Client: The target is an OmpH family outer membrane protein from an Acidobacteriota bacterium.

Target sequence: MKKTILLVLMGFSFLGLAQEPIKIGIVNGDVVIQQSIKGKRFFEKFKAFNEKKTEEIKAKIETFKKMESDFQAKAQSLSEEKRQATAREMQNLQTEIKRLQEDAKRESDAMLNEALAGFQKDLAPIIQDLAQKEKYDMVVNDGPGSNFLYYSARVNITGKVIELYDATVKD

Starting binder sequence: SSEDDAAEEKALEEELKQLKEDLAYYKRELDKLFGLGDDGREDNTELSGFAIFNTRMTIRFLKAEIRATEAALRRVRAR

The two are predicted to dock like this:
């Protein structure tokens, strides 16, 4: 019966029934976008666009505020024709300001949507190749609406994904 | 069970309502960033790329959650 002690291991190989742990990676896609070379290039263009629009819109608002102040100070001394002309001019500027704000929103939306679609196309094969090579069973995005209460730094592969993404950029 | 289905339907309806309220809130916050929500003529027209990005990402997520919740609600109601 001496083989019964050893053959419990051989016959059922409790060690052979041990399963490898599930390997999960966590990627913060927003951090990848914000900290990658391509992401930083996009945000520089986006910042420049927003600054230009802010300056343009602010200049029009300051012009409107000056017209409003001047009109308020002088309205009773103006003819009816001049009051109406001034009011129309102020309304036209107010309409233009709103148009510029709406256009800036529309252009901002288009820039973001195009950039996000481009990042998704770039990152999908990078993450898939990384997962296959590193034998990740699952890679989960940590983004808006995620409900992670905790995960360790060991499962956080955001930095590695940034590194791989940046390696695809030579220029 | 019809009692479990009715409870699930009510829970999904409450979640959908909350998601739609949240979406409306963040759409208003986005408009404020462009000066459109605060009378459109105020000094708070100072576009932050980071703030716009984060608000847009939240809106995208809420729209996806609404679609998923609406689909779940349709499935419960079809039982």
């Amino acid at each position: 019966m001496k083989k019964t002690i050893l053959l419990v291991l051989m016959g059922f190989s409790f060690l052979g029934l041990a399963q490898e742990p599930i390997k999960i990676g966590i990627v913060n896609g927003d951090v990848v976008i914000q900290q990658s070379i391509k992401g930083k290039r996009f945000f520089e263009k986006f910042k420049a666009f927003n600054e230009k629009k802010t300056e343009e819109i602010k200049a029009k608002i300051e012009t409107f505020k000056k017209m409003e102040s001047d009109f308020q100070a002088k309205a009773q001394s103006l003819s009816e024709e001049k009051r109406q002309a001034t009011a129309r001019e102020m309304q036209n500027l107010q309409t233009e300001i709103k148009r510029l704000q709406e256009d800036a929103k529309r252009e901002s939306d288009a820039m973001l949507n195009e950039a996000l679609a481009g990042f998704q196309k770039d990152l999908a094969p990078i993450i898939q190749d990384l997962a296959q090579k590193e034998k990740y069973d699952m890679v989960v995005n940590d983004g808006p609406g995620s409900n992670f209460l905790y995960y360790s730094a060991r499962v956080n592969i955001t930095g590695k994904v940034i590194e791989l993404y940046d390696a695809t950029v030579k220029d | 069970s019809s009692e479990d289905d009715a409870a699930e339907e009510k829970a999904l309806e409450e979640e959908l309502k909350q998601l739609k309220e949240d979406l409306a809130y963040y759409k208003r916050e986005l408009d404020k960033l462009f000066g459109l929500g605060d009378d459109g003529r105020e000094d708070n027209t100072e576009l932050s790329g980071f703030a716009i990005f984060n608000t847009r990402m939240t809106i995208r997520f809420l729209k996806a959650e609404i679609r998923a919740t609406e689909a779940a609600l349709r499935r419960v109601r079809a039982r």

Consultant: All the structures and binding effects we discuss are predicted by computation, and none is measured.

Client: What does mutating the binder's glycine 35 to glutamate do?

Consultant: Computed binding goes down, so the starting design stays as the parent, the design each new variant is built on. Neither version has a reliable placement on the target, so contacts cannot explain the effect of this loop mutation.

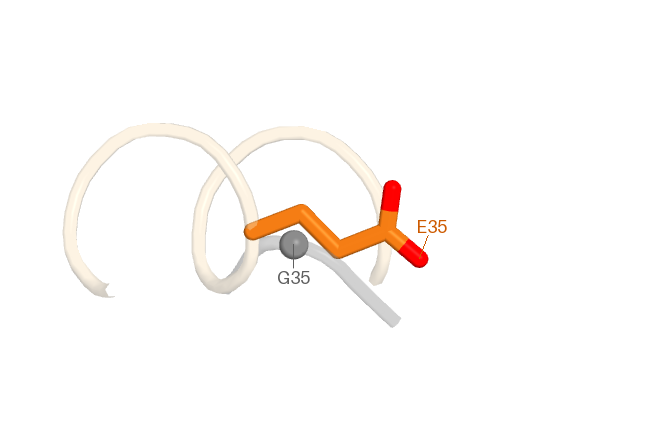
Glycine 35 to glutamate, with the old side chain gray and the new one orange; target residues, blue in these close-ups, are too distant to appear here. Throughout, dashed lines are the polar contacts of just the one model drawn; a bond that most other predictions lack is treated as absent in the text.

Client: And leucine 36 to tryptophan, next along the loop?

Consultant: It is predicted to weaken binding and is dropped. Tryptophan offers a larger hydrophobic surface, but the binder still has no dependable pose from which to read a cause.

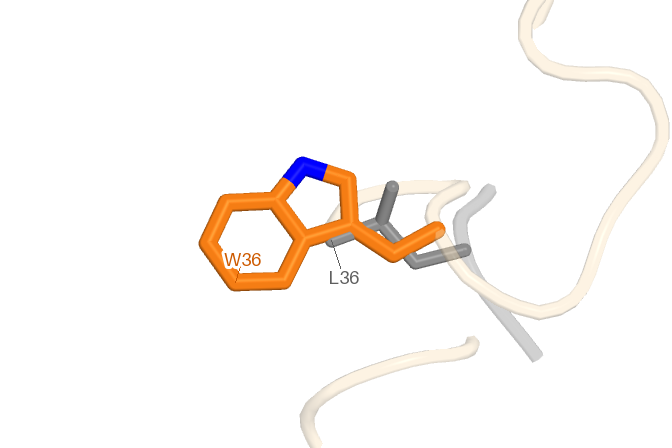
Leucine 36 to tryptophan, with no target residue near enough to show.

Client: What about arginine 60 to tyrosine, in the binder's second helix?

Consultant: That is predicted to be damaging, and the parent keeps Arg60. A flexible, positive side chain becomes a neutral ring, but with both poses uncertain I cannot tie the loss to a contact.

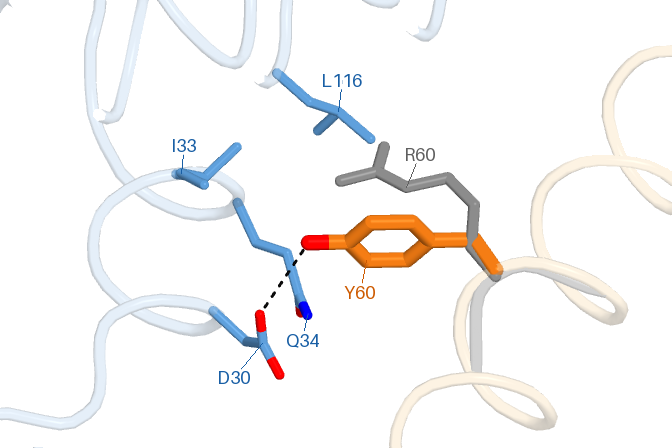
Arginine 60 to tyrosine, with target Asp30, Ile33, Gln34 and Leu116.

Client: How does aspartate 43 to isoleucine fare, in the loop?

Consultant: Computed binding goes up, and this variant becomes the parent. The binder now has a credible pose, in which its Ile43 just grazes the target's Ile61. A hydrophobic side chain plausibly suits that neighbor better than a carboxylate, though so light a contact may not be the whole explanation.

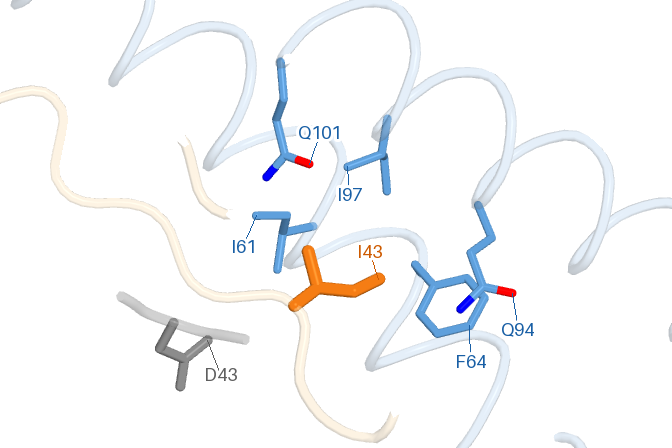
Aspartate 43 to isoleucine, with target Ile61, Phe64 and Ile97.

Client: Suppose we combine alanine 11 to glutamate with leucine 36 to glutamine?

Consultant: Computed binding goes down sharply, and neither is kept. In the parent, Ala11 in the first helix has no consistent partner, while Leu36 rests against the target's Gln101 and Glu102. The variant has no reliable pose. Losing the leucine's packing is a plausible cause, but the two mutations are not separated.

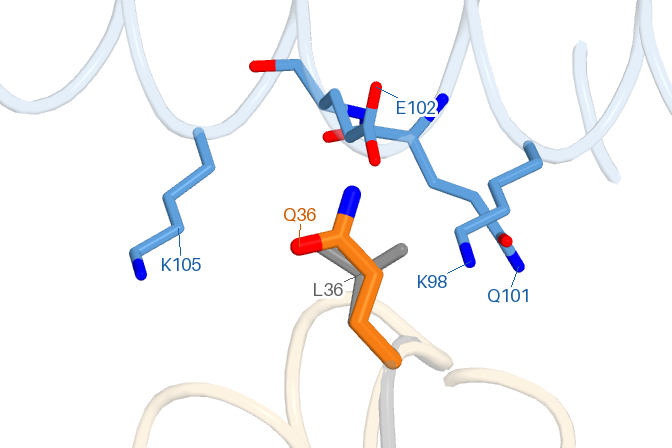
Leucine 36 to glutamine, with target Lys98, Gln101, Glu102 and Lys105.

Client: What happens with methionine 57 to phenylalanine, in the second helix?

Consultant: It is predicted to be very damaging, so Met57 stays. The methionine only brushes the target's Asp30, yet with phenylalanine the binder's placement becomes uncertain. That faint contact explains little; perhaps a rigid ring cannot fit where a flexible chain can.

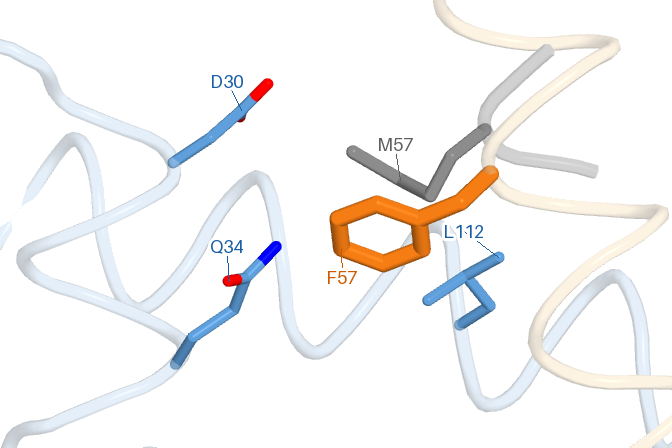
Methionine 57 to phenylalanine, with target Asp30, Gln34 and Leu112.

Client: And arginine 60 to histidine?

Consultant: This is predicted to weaken binding and is set aside. The parent's Arg60 lies against the target's Leu116, whereas the histidine variant has no clear pose. Arginine's long hydrocarbon stem can pack against a leucine, and a ring may be a poor substitute, which would fit the tyrosine result too.

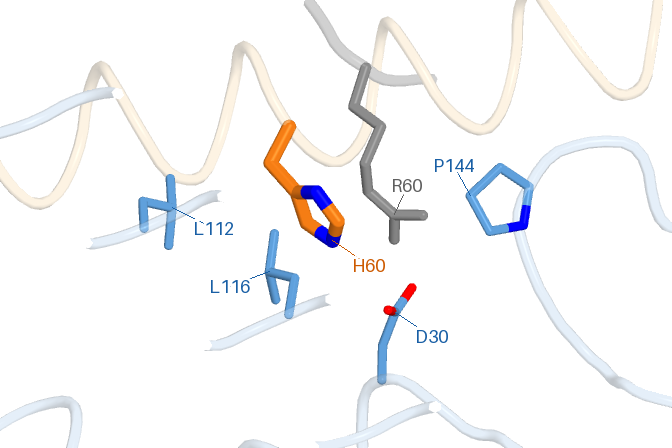
Arginine 60 to histidine, with target Asp30, Leu112, Leu116 and Pro144.

Client: What of aspartate 31 to glutamate together with glycine 35 to tyrosine?

Consultant: The pair is predicted to weaken binding greatly, and the parent stands. Its Asp31, in the first helix, forms a salt bridge with the target's Lys105, and its Gly35 lightly meets the target's Gln101. Glutamate keeps the charge with a longer reach, while tyrosine adds considerable bulk. The pose becomes unreliable, and this variant alone cannot apportion the blame.

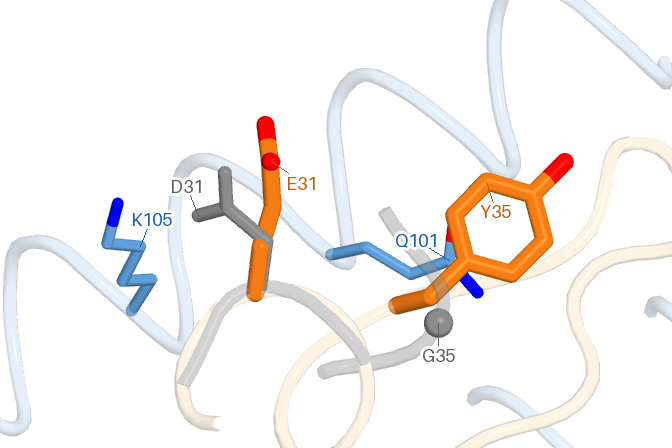
Aspartate 31 to glutamate and glycine 35 to tyrosine, with target Gln101 and Lys105.

Client: How about isoleucine 43 to glutamine?

Consultant: Computed binding goes down steeply, so Ile43 is retained. The settled pose is lost, and with it the light contact to the target's Ile61. Since neutral glutamine and charged aspartate both do worse than isoleucine, the position seems to need hydrophobic character, beyond the mere absence of charge.

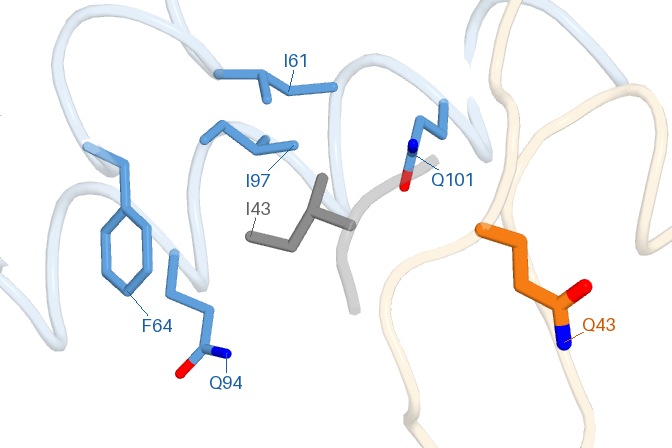
Isoleucine 43 to glutamine, with target Ile61, Phe64 and Ile97.

Client: What does aspartate 31 to glutamine do?

Consultant: It is predicted to be highly damaging and is not kept. Glutamine can form hydrogen bonds but cannot replace the salt bridge to the target's Lys105, and the variant has no trustworthy placement. I infer that this charge pair helps hold the first helix against the target.

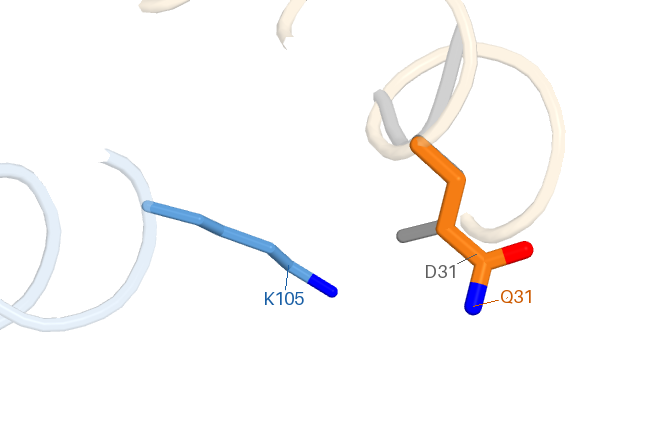
Aspartate 31 to glutamine, with target Lys105.

Client: And glycine 35 to tyrosine by itself?

Consultant: Computed binding goes down a long way, and Gly35 stays. Its glancing contact with the target's Gln101 gives way to an undefined pose. With glutamate also unfavorable here, the loop may need glycine's small size or backbone freedom. Tyrosine alone could account for the earlier double mutant's loss, leaving the effect of Glu31 in the binder unknown.

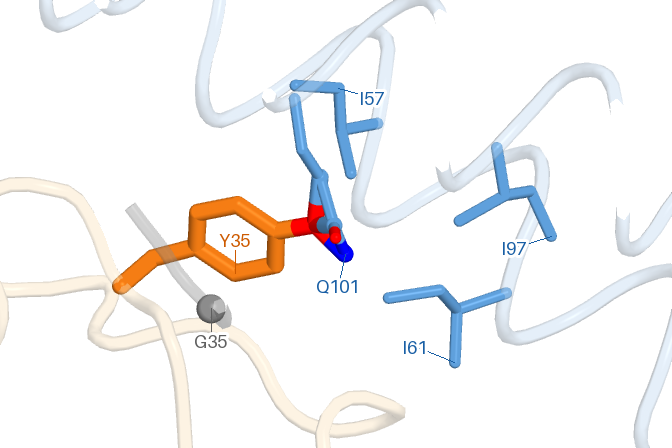
Glycine 35 to tyrosine, with target Ile57, Ile61, Ile97 and Gln101.

Client: What about serine 48 to isoleucine, in the second helix?

Consultant: That is predicted to weaken binding, so the parent keeps its serine. Ser48 sits just within reach of the target's Asn50, while the isoleucine variant cannot be placed with confidence. A branched hydrophobic group probably suits this polar patch less well than a small hydroxyl.

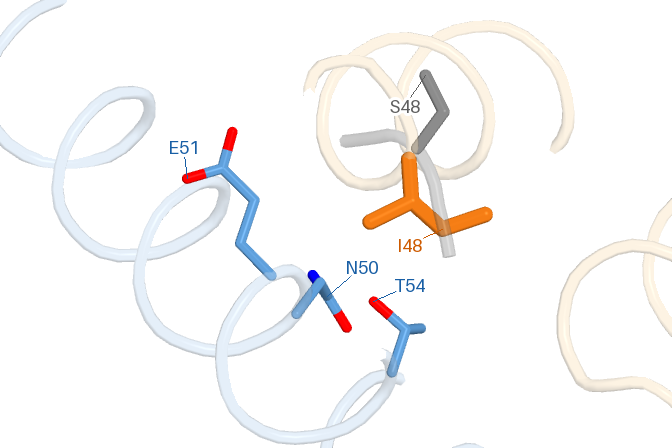
Serine 48 to isoleucine, with target Asn50, Glu51 and Thr54.

Client: How do arginine 60 to valine and glutamate 65 to arginine fare together?

Consultant: They are predicted to be severely damaging, and both are discarded. In the parent's second helix, Arg60 leans on the target's Leu116 and Glu65 skims the target's Gly145. Shortening one side chain and reversing the other's charge leaves no dependable pose. Other replacements of Arg60 also do poorly, but either mutation could contribute here.

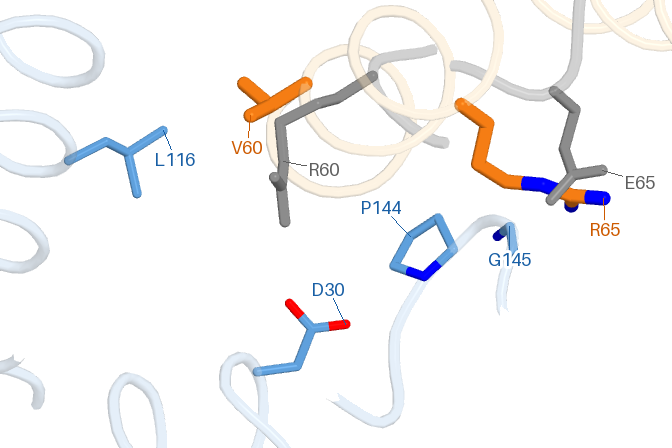
Arginine 60 to valine and glutamate 65 to arginine, with target Asp30, Leu116, Pro144 and Gly145.

Client: What happens with arginine 56 to methionine, in the same helix?

Consultant: It is predicted to strengthen binding greatly, giving a new parent. The binder's Arg56 lies against the target's Asp109 and Leu112, with a salt bridge to the aspartate. Met56 gives up that bridge but keeps both neighbors and adds the target's Phe46 and Ser108. A flexible, uncharged chain seems to fit better between phenylalanine and leucine, so a salt bridge is not always worth preserving.

Elsewhere, the binder's Met57 now packs against target Leu112, and its Ala64 and Glu65 against target Pro144, while its Phe34 loses contact with target Ser108.

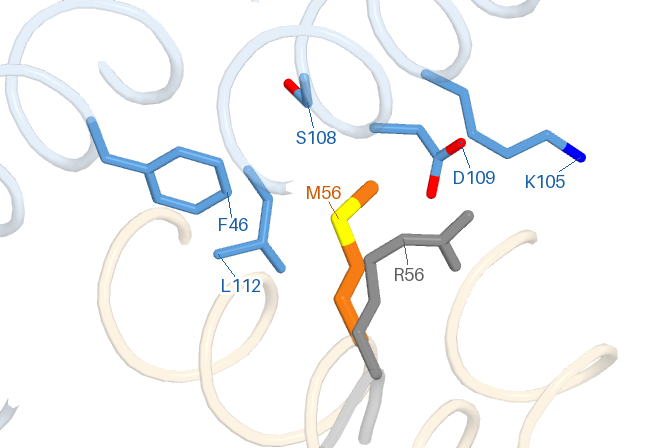
Arginine 56 to methionine, with target Phe46, Ser108, Asp109 and Leu112.

Client: And leucine 47 to glycine with phenylalanine 50 to glutamate?

Consultant: The combination is predicted to be advantageous, and both mutations pass into the parent. In the binder's loop, Leu47 has no steady partner, whereas Gly47 grazes the target's Glu51. In the second helix, Glu50 rests on the target's Phe43, as the phenylalanine does before it.

The clearer changes lie elsewhere in the loop. The binder's Arg41 gains a backbone hydrogen bond to target Lys65 and a salt bridge with target Glu68, and its Glu42 forms a salt bridge with that same lysine. Glycine may let the loop settle differently, but neither mutation can be credited alone.

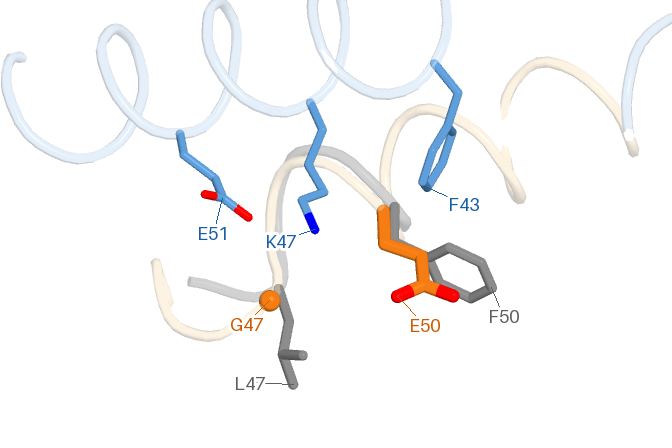
Leucine 47 to glycine and phenylalanine 50 to glutamate, with target Phe43, Lys47 and Glu51.

Client: What does glycine 49 to leucine do, early in the second helix?

Consultant: Computed binding goes down, so Gly49 remains. The glycine lightly touches the target's Phe46, Lys47, Asn50 and Glu51. Leucine packs against the first two, but the pose shifts. The binder's Arg60 gains a salt bridge with target Asp109 and a hydrogen bond to its backbone, and binder Phe61 meets target Gly145.

In exchange, binder Gly35 loses its backbone hydrogen bond to target Gln101, and binder Arg41 loses its hydrogen bond to target Lys65 and its bridge to target Glu68. The added bulk appears to cost more in the loop than it gains along the helix.

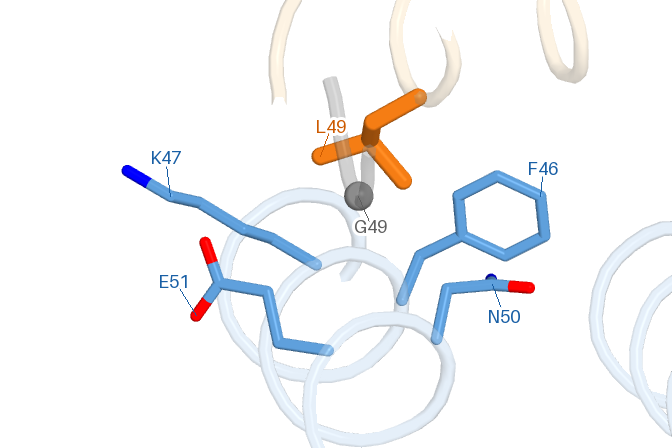
Glycine 49 to leucine, with target Phe46, Lys47, Asn50 and Glu51.

Client: How about isoleucine 52 to leucine, a turn further along?

Consultant: It is predicted to weaken binding, and the parent is unchanged. The binder's Ile52 sits against both Phe46 and Asn50 of the target, while leucine keeps only Asn50. The two side chains are the same size, so the position of the branch probably decides whether the aromatic ring is reached.

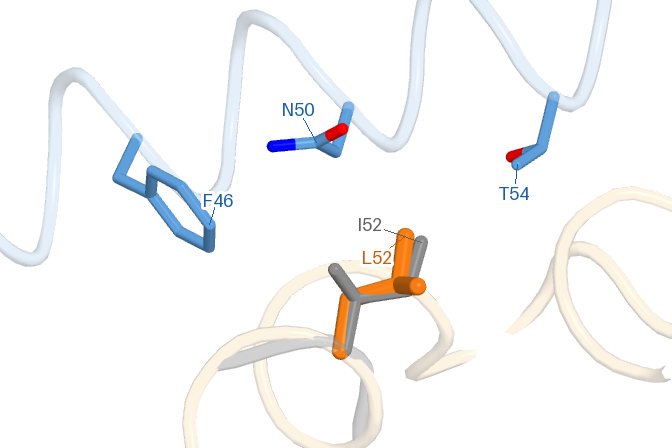
Isoleucine 52 to leucine, with target Phe46, Asn50 and Thr54.

Client: What about serine 48 to asparagine?

Consultant: This is predicted to be tolerated, with computed binding about level, so the parent keeps Ser48. In this parent the serine touches and hydrogen bonds to the target's Thr54, and asparagine does the same. Binder Phe34 gains packing on that threonine, while binder Ile43 loses it on target Ile57. Taken with the isoleucine result, this suggests that position 48 prefers a compact polar group.

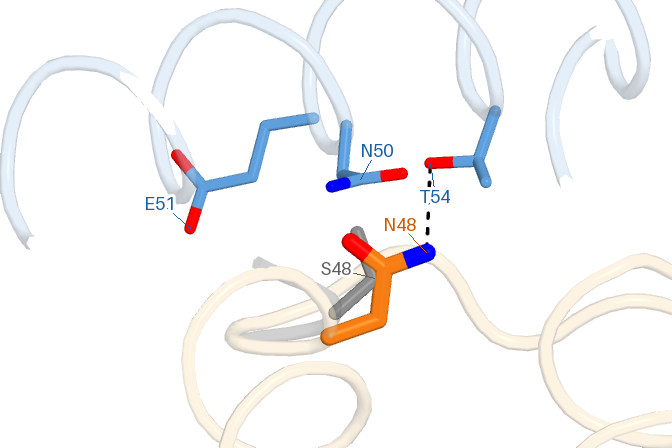
Serine 48 to asparagine, with target Asn50, Glu51 and Thr54.

Client: Which design comes out best overall?

Consultant: The one carrying aspartate 43 to isoleucine, leucine 47 to glycine, phenylalanine 50 to glutamate and arginine 56 to methionine. Its computed binding is far above that of the starting design, and its interface is predicted with confidence.

Final binder sequence: SSEDDAAEEKALEEELKQLKEDLAYYKRELDKLFGLGDDGREINTEGSGEAIFNTMMTIRFLKAEIRATEAALRRVRAR

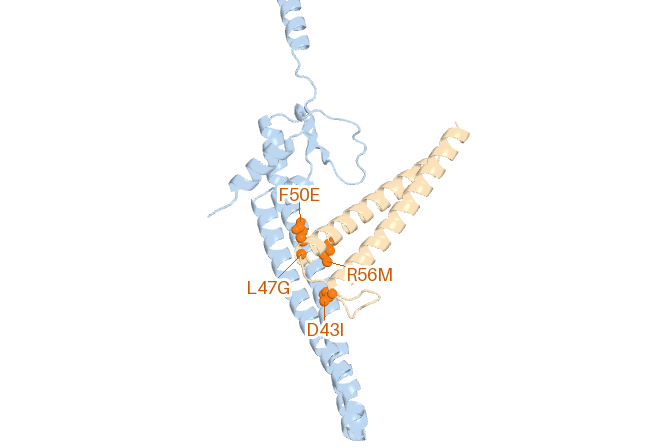
The whole final complex, with the target pale blue, the binder pale orange and the side chains that differ from the start as orange spheres.

Client: So what does this target want from a binder?

Consultant: The predictions favor a hydrophobic face on the binder's second helix, where Ile52, Phe53, Met56 and Met57 together cover the target's Phe42, Phe43, Phe46 and Leu112. Beside them, they favor the binder's long Arg60, which lies along target Leu112 and Leu116 and hydrogen bonds to target Asn113. The binder's Phe61, Ala64 and Glu65 extend the interface over target Pro144.

In the binder's first helix and loop, they favor a negative Asp31 opposite target Lys105, glycine at 35 beside target Gln101, and a hydrophobic Ile43 against target Ile57 and Ile61. The binder's Leu36 adds packing, its Arg41 and Glu42 pair with target Glu68 and Lys65, and a small polar residue at 48 hydrogen bonds to target Thr54.

On the binder, they disfavor replacing the glycines at 35 and 49 with larger residues, putting rings at 36, 57 or 60, and having polar groups at 43 or arginine at 56. They also disfavor glutamine at 31, isoleucine at 48 and even the modest change to leucine at 52.